# Substitutions in a nanobody against a DUF6894 family protein

The target was a DUF6894 family protein from an unclassified Methylobacterium.

Target sequence, possibly a single domain of the protein: MRYFFDVHAGSLSDWDDVGIFVKDLDDAVSHATYMLAVVLGDIDRLGGDRHAVIMIRDSSGIPIATVKGHGREEPRVIFSLRR

Starting nanobody (VHH), numbered sequentially along the chain: QVQLVESGGGLVQAGGSLRLSCAASGNIGRYSYWGWYRQTPGSQRELVATIPDPNLNSAGNTNYVDSVKGRFTISGDNAKNTVYLQMSSLKPEDTAVYYCNLTALGPVTFRLKSYWGQGTQVTVSS

Predicted structure:
């Protein structure tokens, strides 16, 4: 299944128009968690606050989960519930 | 800029084996996600196998299309920026052009970028 991974870090917002094919949503979350570690490491190197969010969108472009990083805490995963 | 070079394609009889290689040159960025795809004339490119970042290599995160499970194995070599597709028990329906894909975070942005090789022909005769 194809998922899209948008990155929000401070004033930066990067929209993903490529996407990655993964097995399922659990794999998408694992992928986003690895991306988050890379993004937080870059923010550290640039002297910024360790804050970033990866938004996971499904193949239709609908947000379905977010992975949030703050400081040195474990990443938090939040699943989007729609009406 | 990243360039991908595939190799290892060719003609093989049914039941035989081939090993495809895909080597990246240039700066592949920070995080990467690799895949093999295949295409026959008149069809869209089909996913064959994927492996997340070879530097974080984990056997539990590889993916395969059902038609190749148990026959094909994707692997990586972090020191060479290279991924492989070991193809065994080849069938005529595996005949296709095989493409390597790399999707990675670029060196400057947090936006994914996708790179493709030129493809290597695999032909399986009966």
């Amino acid at each position: 299944m194809r998922y899209f991974f948008d990155v929000h870090a401070g004033s930066l917002s990067d929209w993903d128009d490529v996407g990655i094919f993964v097995k399922d949503l659990d794999d998408a979350v694992s992928h986003a968690t690895y991306m988050l570690a890379v993004v937080l490491g870059d923010i550290d190197r640039l002297g910024g606050d360790r804050h970033a969010v990866i938004m996971i969108r499904d193949s239709s472009g609908i947000p379905i989960a977010t992975v949030k990083g703050h400081g040195r805490e474990e990443p938090r995963v939040i699943f989007s519930l729609r009406r | 800029q990243v360039q991908l070079v595939e190799s290892g394609g060719g003609l093989v009889q049914a039941g035989g084996s081939l090993r495809l290689s895909c080597a990246a040159s240039g700066n592949i960025g920070r995080y990467s996600y690799w895949g093999w795809y295949r295409q026959t004339p008149g069809s869209q490119r089909e996913l064959v196998a994927t492996i997340p970042d070879p530097n974080l290599n984990s056997a539990g995160n590889t993916n395969y299309v059902d038609s190749v499970k148990g026959r094909f194995t994707i692997s990586g070599d972090n020191a060479k920026n290279t991924v492989y597709l070991q193809m065994s028990s080849l069938k005529p329906e595996d005949t296709a052009v095989y493409y390597c894909n790399l999707t990675a975070l670029g060196p400057v942005t947090f936006r994914l970028k996708s790179y493709w090789g030129q493809g290597t022909q695999v032909t399986v005769s009966s």

All structures and binding outcomes below were predicted by computer, not measured.

## Design 1: R30Y, L56I and T103F

Making R30Y, L56I and T103F together decreased predicted affinity. In the starting nanobody, R30 of CDR1 formed a salt bridge with target D42, L56 of CDR2 lay against target Y34, and T103 of CDR3 touched target I20. Tyrosine cannot supply arginine's positive charge, which may have mattered, but the variant could not be placed reliably on the target, so its contacts were unknown. The starting design remained the parent sequence.

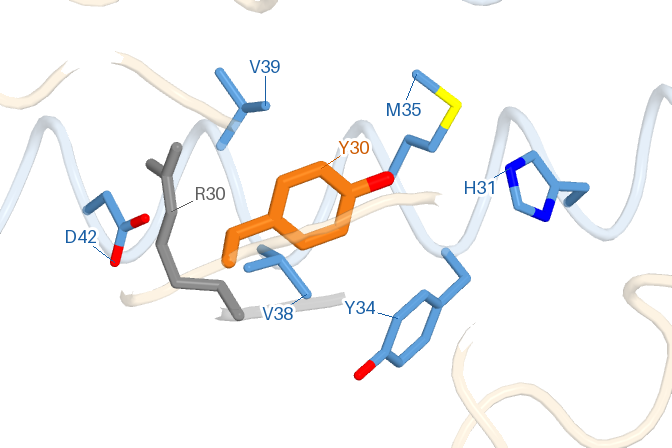
R30Y near target Y34, V38 and D42, with the old side chain in gray, the new one in orange and target residues in blue. Each close-up shows one of several predicted models, with close polar atoms joined by dashes; the discussion ignores those that don't recur across predictions.

## Design 2: R30H, T50L and S114L

The combination of R30H, T50L and S114L was expected to hurt binding. Binder T50 in CDR2 had only grazed target F21, while S114 in CDR3 had rested on target V18. Histidine is shorter than arginine and mostly neutral, making it a doubtful partner for target D42. With no dependable model of the complex, however, no single substitution could be blamed, and none was kept.

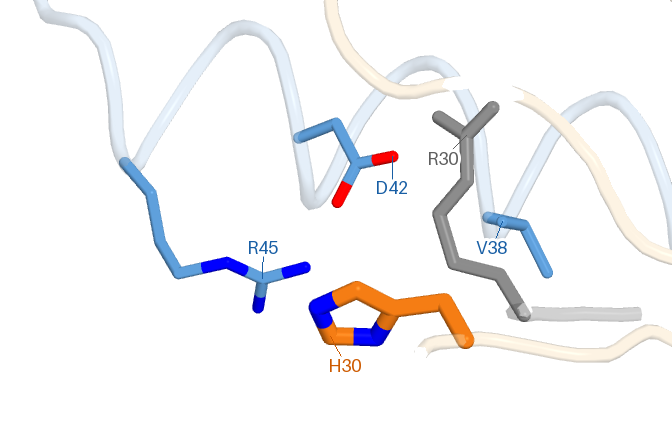
R30H beside target V38, D42 and R45.

## Design 3: Y33H, R111W and S114R

Predicted affinity fell with Y33H, R111W and S114R. Binder Y33 in CDR1 had contacted target I20, V22 and H31, and R111 in CDR3 had lain against target D14 while hydrogen bonding to the backbone of W15. The substitutions removed a positive charge near an aspartate and put one beside hydrophobic target V18. Either could have been unfavorable, but the binding mode was uncertain. The parent sequence stood.

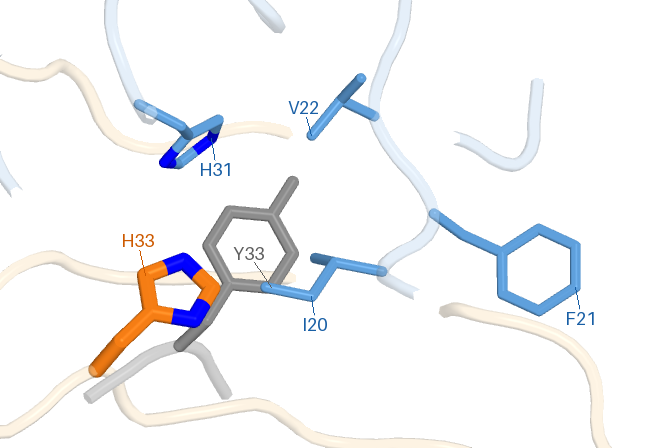
Y33H with target I20, F21, V22 and H31.

## Design 4: R30S, Y31I and R111H

R30S, Y31I and R111H together lowered predicted affinity. Binder Y31 in CDR1 had spread across H31, Y34, M35 and V38 of the target helix and hydrogen bonded to target H31. Isoleucine cannot form that side-chain bond, and both arginines near target aspartates were also gone. These were plausible costs, though no trustworthy pose emerged to confirm them. The set was dropped.

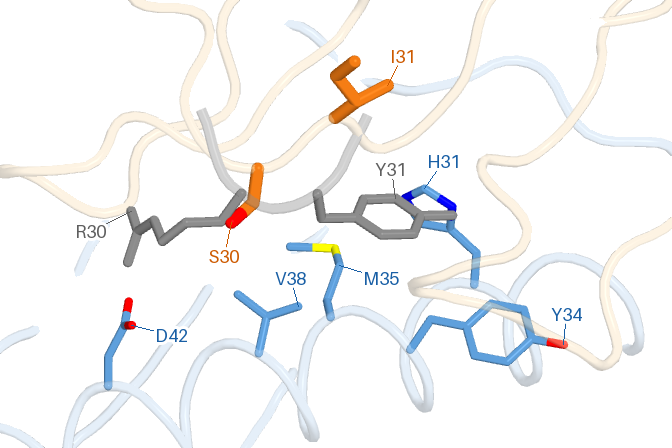
Y31I and R30S near target H31, Y34, M35, V38 and D42, with the variant laid onto the earlier design's pose.

## Design 5: L105Y

On its own, L105Y was expected to hurt binding. The CDR3 leucine had made a hydrophobic contact with V38 on the target helix. The larger, more polar tyrosine may have been hard to accommodate in this parent sequence, but its position could not be modelled with confidence. Leucine was retained.

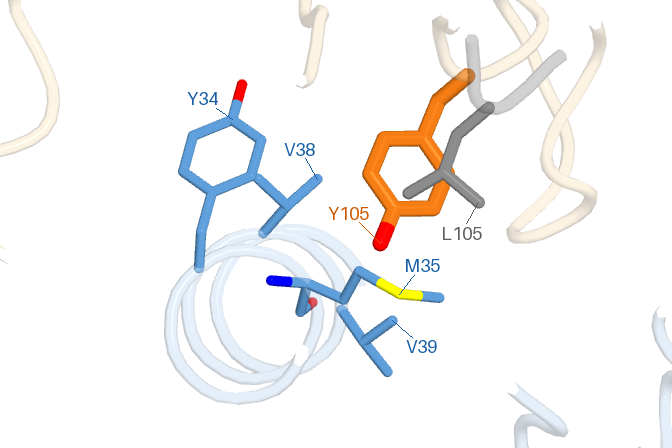
L105Y alongside target Y34, M35, V38 and V39.

## Design 6: Y33V

Y33V left predicted affinity essentially unchanged. Valine still touched target I20 but no longer reached V22 or H31. Elsewhere, binder T103 lost contact with target I20, and binder F110 lost its backbone hydrogen bond to target D14. That these losses cost so little suggested that position 33 did not need an aromatic ring. The parent sequence stayed as it was.

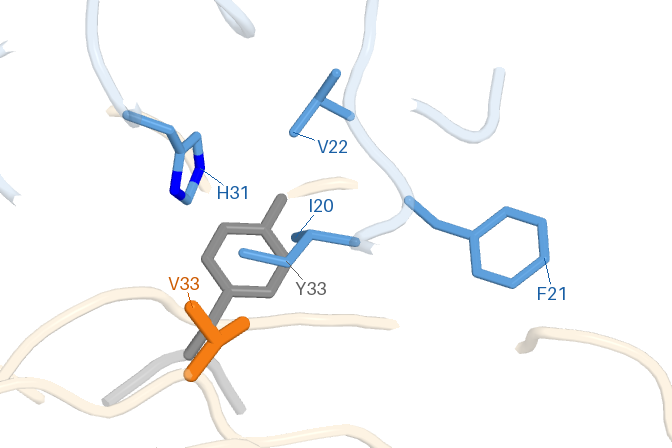
Y33V next to target I20, F21, V22 and H31.

## Design 7: P52F

With P52F, predicted affinity increased greatly. The CDR2 proline had made no consistent contact with the target, whereas phenylalanine packed against H31 and Y34 of the target helix. A large ring meeting these aromatic side chains probably buried surface that proline could not reach. The gain came even though binder Y31, Y33 and L112 gave up packing against target H31, V22 and I20, respectively. This design became the parent sequence.

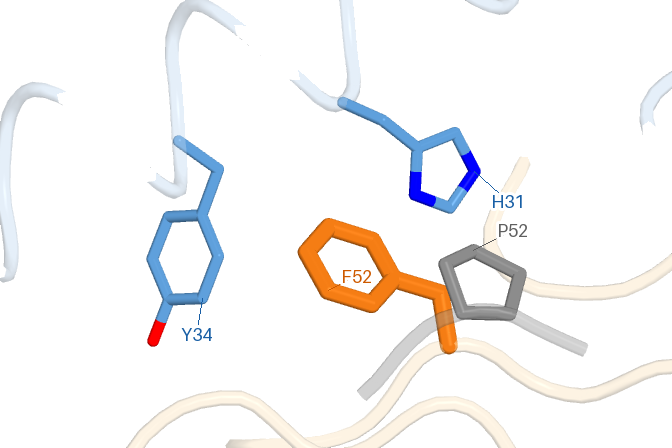
P52F with target H31 and Y34.

## Design 8: L56R, L105Y and G106R

Predicted affinity dropped sharply when L56R, L105Y and G106R were combined. In the current parent, binder L105 touched target V38, while neither L56 nor the CDR3 residue G106 made a lasting contact. Glycine permits backbone angles that other residues resist, so replacing it may have disturbed the loop. That remained conjecture, since the complex had no reliable pose and L105Y had already been unfavorable alone. None was carried forward.

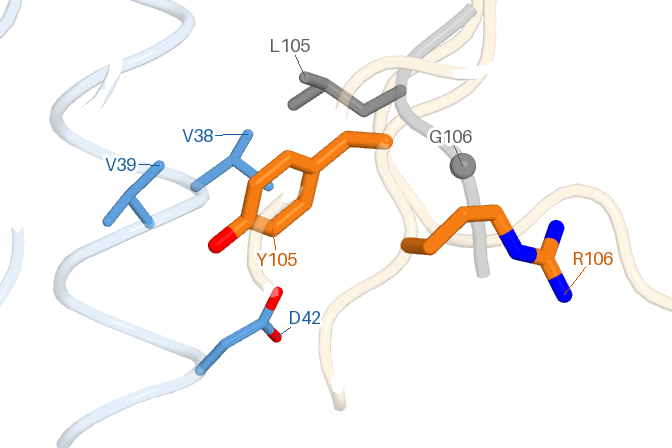
L105Y and G106R near target V38, V39 and D42.

## Design 9: Y31F, F52L and F110Y

Y31F, F52L and F110Y were together expected to hurt binding. Binder F31 still packed on the target helix but lost the hydrogen bond to H31, and L52 kept the contacts with target H31 and Y34. In CDR3, Y110 preserved phenylalanine's contacts with target V7, V39 and D42 and its backbone bond to D14, adding packing on L12 and a hydrogen bond to D42.

In the framework, binder Y37 met target F21 and N63 hydrogen bonded to target D27, but K69 came near the like charge of target K23. Binder R30 also lost contact with target V38. The added contacts apparently did not offset the losses, and the parent sequence was kept.

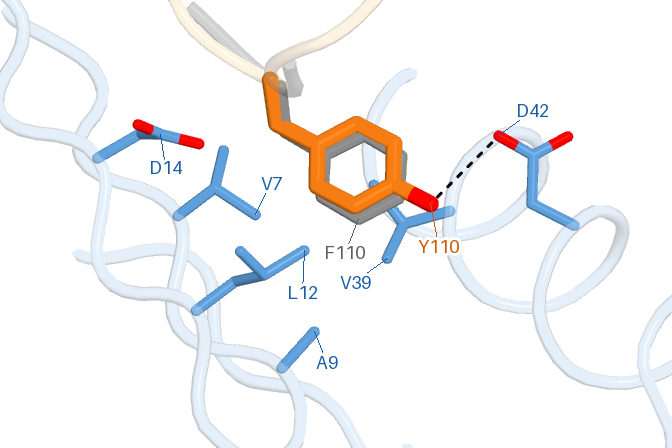
F110Y among target V7, L12, D14, V39 and D42.

## Design 10: Y31F

Y31F alone caused a large decrease in predicted affinity. Phenylalanine kept the contacts with target Y34 and M35 and added V38, while binder F110 picked up target I43. The hydrogen bond to target H31, however, disappeared. Because the two side chains differ only by a hydroxyl, this bond was the likeliest reason to prefer tyrosine, and its loss may also have weighed on design 9. Tyrosine stayed.

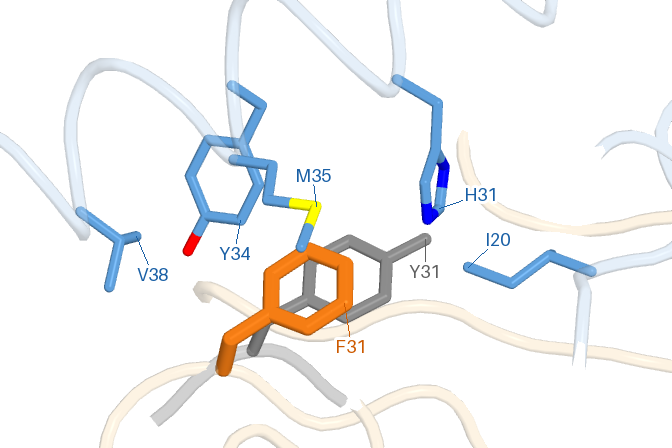
Y31F against target I20, H31, Y34, M35 and V38.

## Design 11: Y33Q, V108G and S114P

Predicted affinity rose with Y33Q, V108G and S114P. Binder Q33 gave up tyrosine's contact with target H31 but still touched I20 and hydrogen bonded to the backbone of F21, a role suited to its amide. P114 packed against target V18, which serine had only brushed in the parent. CDR3 position 108 made no stable contact before or after.

The framework also engaged, with binder Y37 and L47 against target F21 and T62 forming a backbone hydrogen bond to target K23. The credit could not be divided among the substitutions, and all three entered the parent sequence.

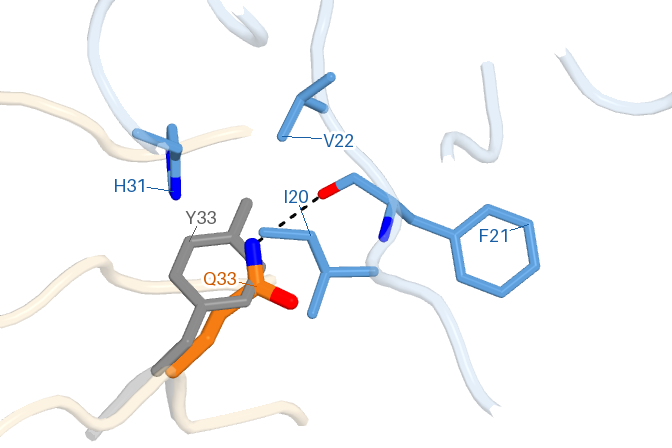
Y33Q beside target I20, F21, V22 and H31.

## Design 12: Y31D, P54F and L105I

The set Y31D, P54F and L105I was expected to hurt binding severely. Binder D31 scarcely reached target Y34, losing tyrosine's packing and its bond to H31. In CDR2, F54 lost proline's contact with target Y34, although neighboring D53 now touched it. I105 maintained contact with target M35 and V38, and binder T62 lost its bond to target K23. Given design 10, a short, charged residue at position 31 was a likely contributor. The set was discarded.

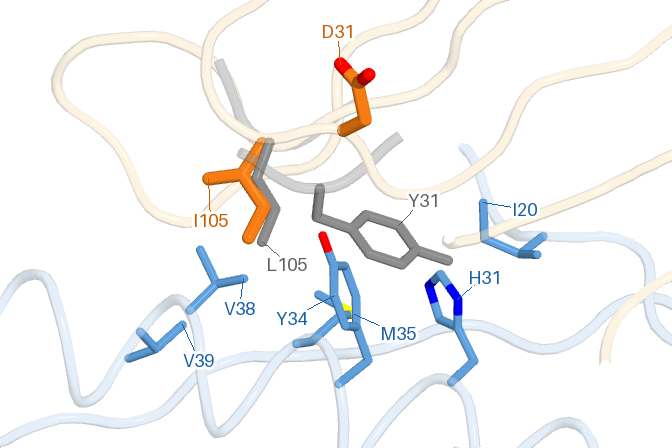
Y31D and L105I with target I20, H31, Y34, M35, V38 and V39.

## Design 13: R30Q, F52L and L112F

R30Q, F52L and L112F reduced predicted affinity steeply. In the parent, binder R30 touched target V38, F52 met H31 and Y34, and L112 of CDR3 sat against D16 and M35. Shrinking residue 52 could have loosened the fit while enlarging residue 112 crowded it, but no credible pose was available to check this. The parent sequence was unchanged.

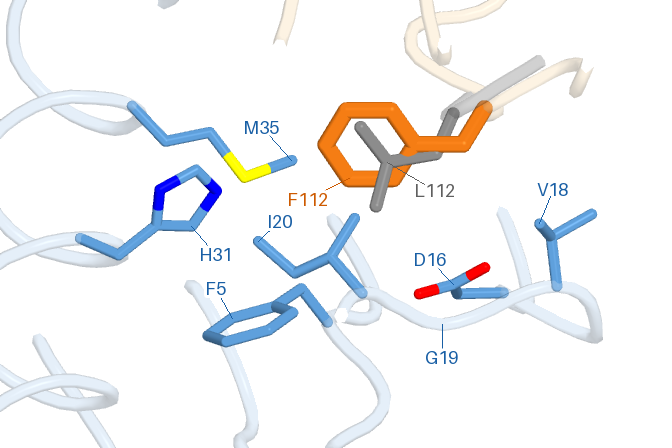
L112F near target F5, D16, I20 and M35.

## Design 14: P114I

The single substitution P114I greatly decreased predicted affinity. Isoleucine packed on target V18 just as proline had, so the local contact did not explain the result. Farther away, binder T62 and N63 both lost hold of target K23, while R30 gained contact with target D42. Proline's constrained backbone may have shaped the end of CDR3 and thereby the seating of the nanobody. Proline was retained.

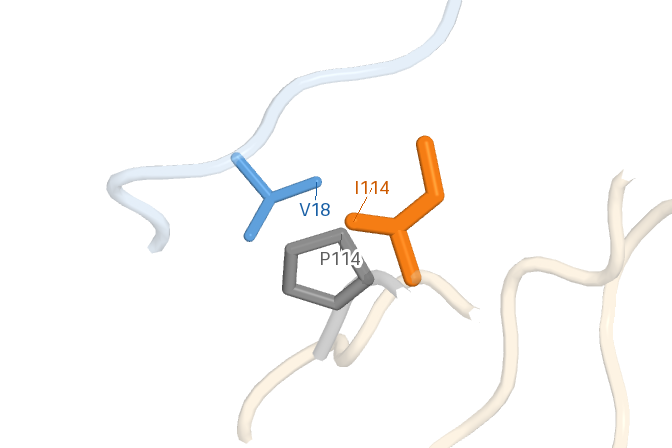
P114I next to target V18.

## Design 15: F52E, P54M and L112F

Together, F52E, P54M and L112F were expected to hurt binding substantially. Binder E52 hydrogen bonded to target H31 but lost the ring's packing on H31 and Y34. M54 still touched target Y34, and F112 kept target M35 while exchanging D16 for F5. Binder R30 gained contact with target D42, but Y31 lost M35 and T62 lost its bond to K23. A polar bond was probably a poor trade for aromatic packing at position 52, though that change was not isolated. None was adopted.

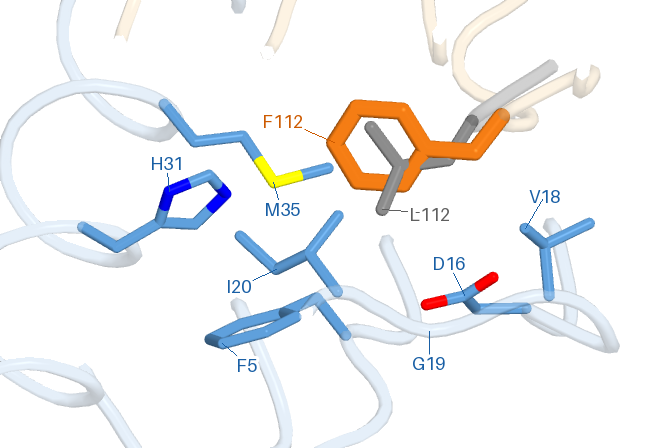
L112F with target F5, D16, V18, I20 and M35.

## Design 16: L56R, L105Y and R111K

Combining L56R, L105Y and R111K increased predicted affinity. Binder K111 kept arginine's contact with target D14 and, relative to the parent, added a hydrogen bond to the W15 backbone and a salt bridge with D17. Its positive charge suited this acidic stretch. Y105 touched target M35 and V38 as leucine had, and position 56 remained without a consistent contact.

Lysine offered the clearest explanation, but it was not tested alone. L105Y had been unfavorable in design 5 and part of an unfavorable set in design 8, so its effect may have depended on the surrounding sequence. All three substitutions joined the parent sequence.

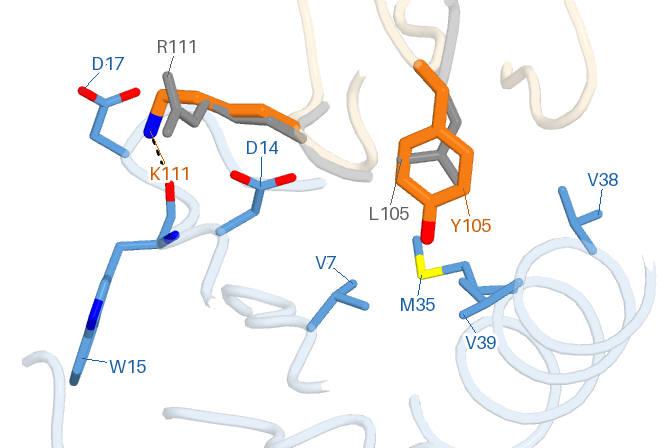
R111K and L105Y near target D14, W15, D17, M35 and V38.

## Design 17: Y31K, F52L and K111N

Predicted affinity fell a long way with Y31K, F52L and K111N. Binder K31 made no sustained contact, and L52 shifted from target H31 and Y34 to V22. N111 formed a backbone hydrogen bond to target D14 but lost the interactions with W15 and D17. Although binder R56 now hydrogen bonded to target H31, framework contacts with target F21 and K23 were lost. Several anchors seemed to have loosened at once, and the parent sequence was kept.

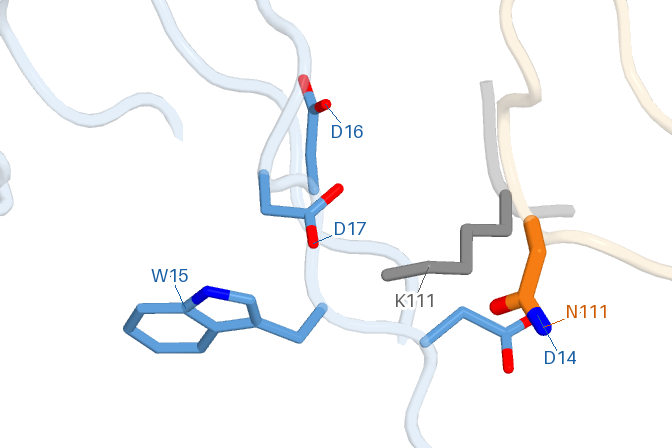
K111N beside target D14, W15, D16 and D17.

## The final design

Design 16 was the best overall, with a confidently modelled interface and a predicted affinity far above that of the starting nanobody. It carried Y33Q, P52F, L56R, L105Y, V108G, R111K and S114P.

Final sequence: QVQLVESGGGLVQAGGSLRLSCAASGNIGRYSQWGWYRQTPGSQRELVATIFDPNRNSAGNTNYVDSVKGRFTISGDNAKNTVYLQMSSLKPEDTAVYYCNLTAYGPGTFKLKPYWGQGTQVTVSS

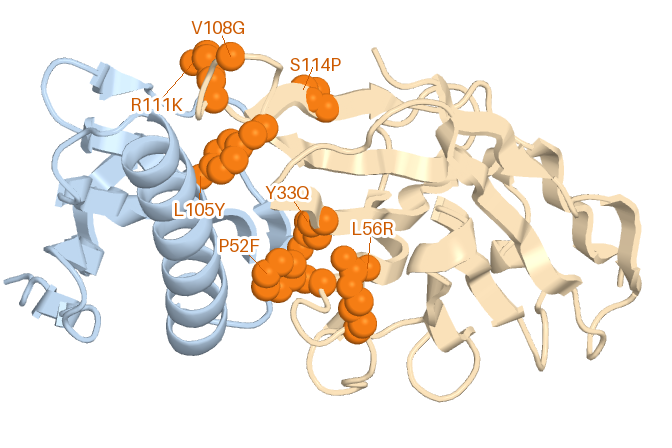
The whole final complex, with the target in pale blue, the binder in pale orange and side chains that differ from the start as orange spheres.

## What the predictions favored against this target

On the target helix, the predictions favored aromatic side chains: phenylalanine at binder position 52 against target H31 and Y34, and tyrosine at 31, able both to pack and to hydrogen bond to target H31. Proline at binder position 114, beside target V18, was strongly preferred to isoleucine. Single substitutions supported each of these preferences.

The remaining guidance rested mainly on modelled contacts and combined substitutions. Positive side chains at binder positions 30 and 111 paired with target D42 and D17. Binder F110, L112 and Y105 covered a largely hydrophobic surface that included target V7, L12, M35, V38 and V39. Position 33 tolerated smaller residues, with glutamine bonding to the backbone of target F21, while framework residues Y37, L47, T62 and N63 extended the interface over target F21 and K23.

The predictions argued most directly against removing the hydroxyl of binder Y31 or exchanging P114 for isoleucine. More tentatively, they discouraged charged residues at 31, leucine or glutamate at 52, phenylalanine at 112, and loss of the positive charge at 30 or 111.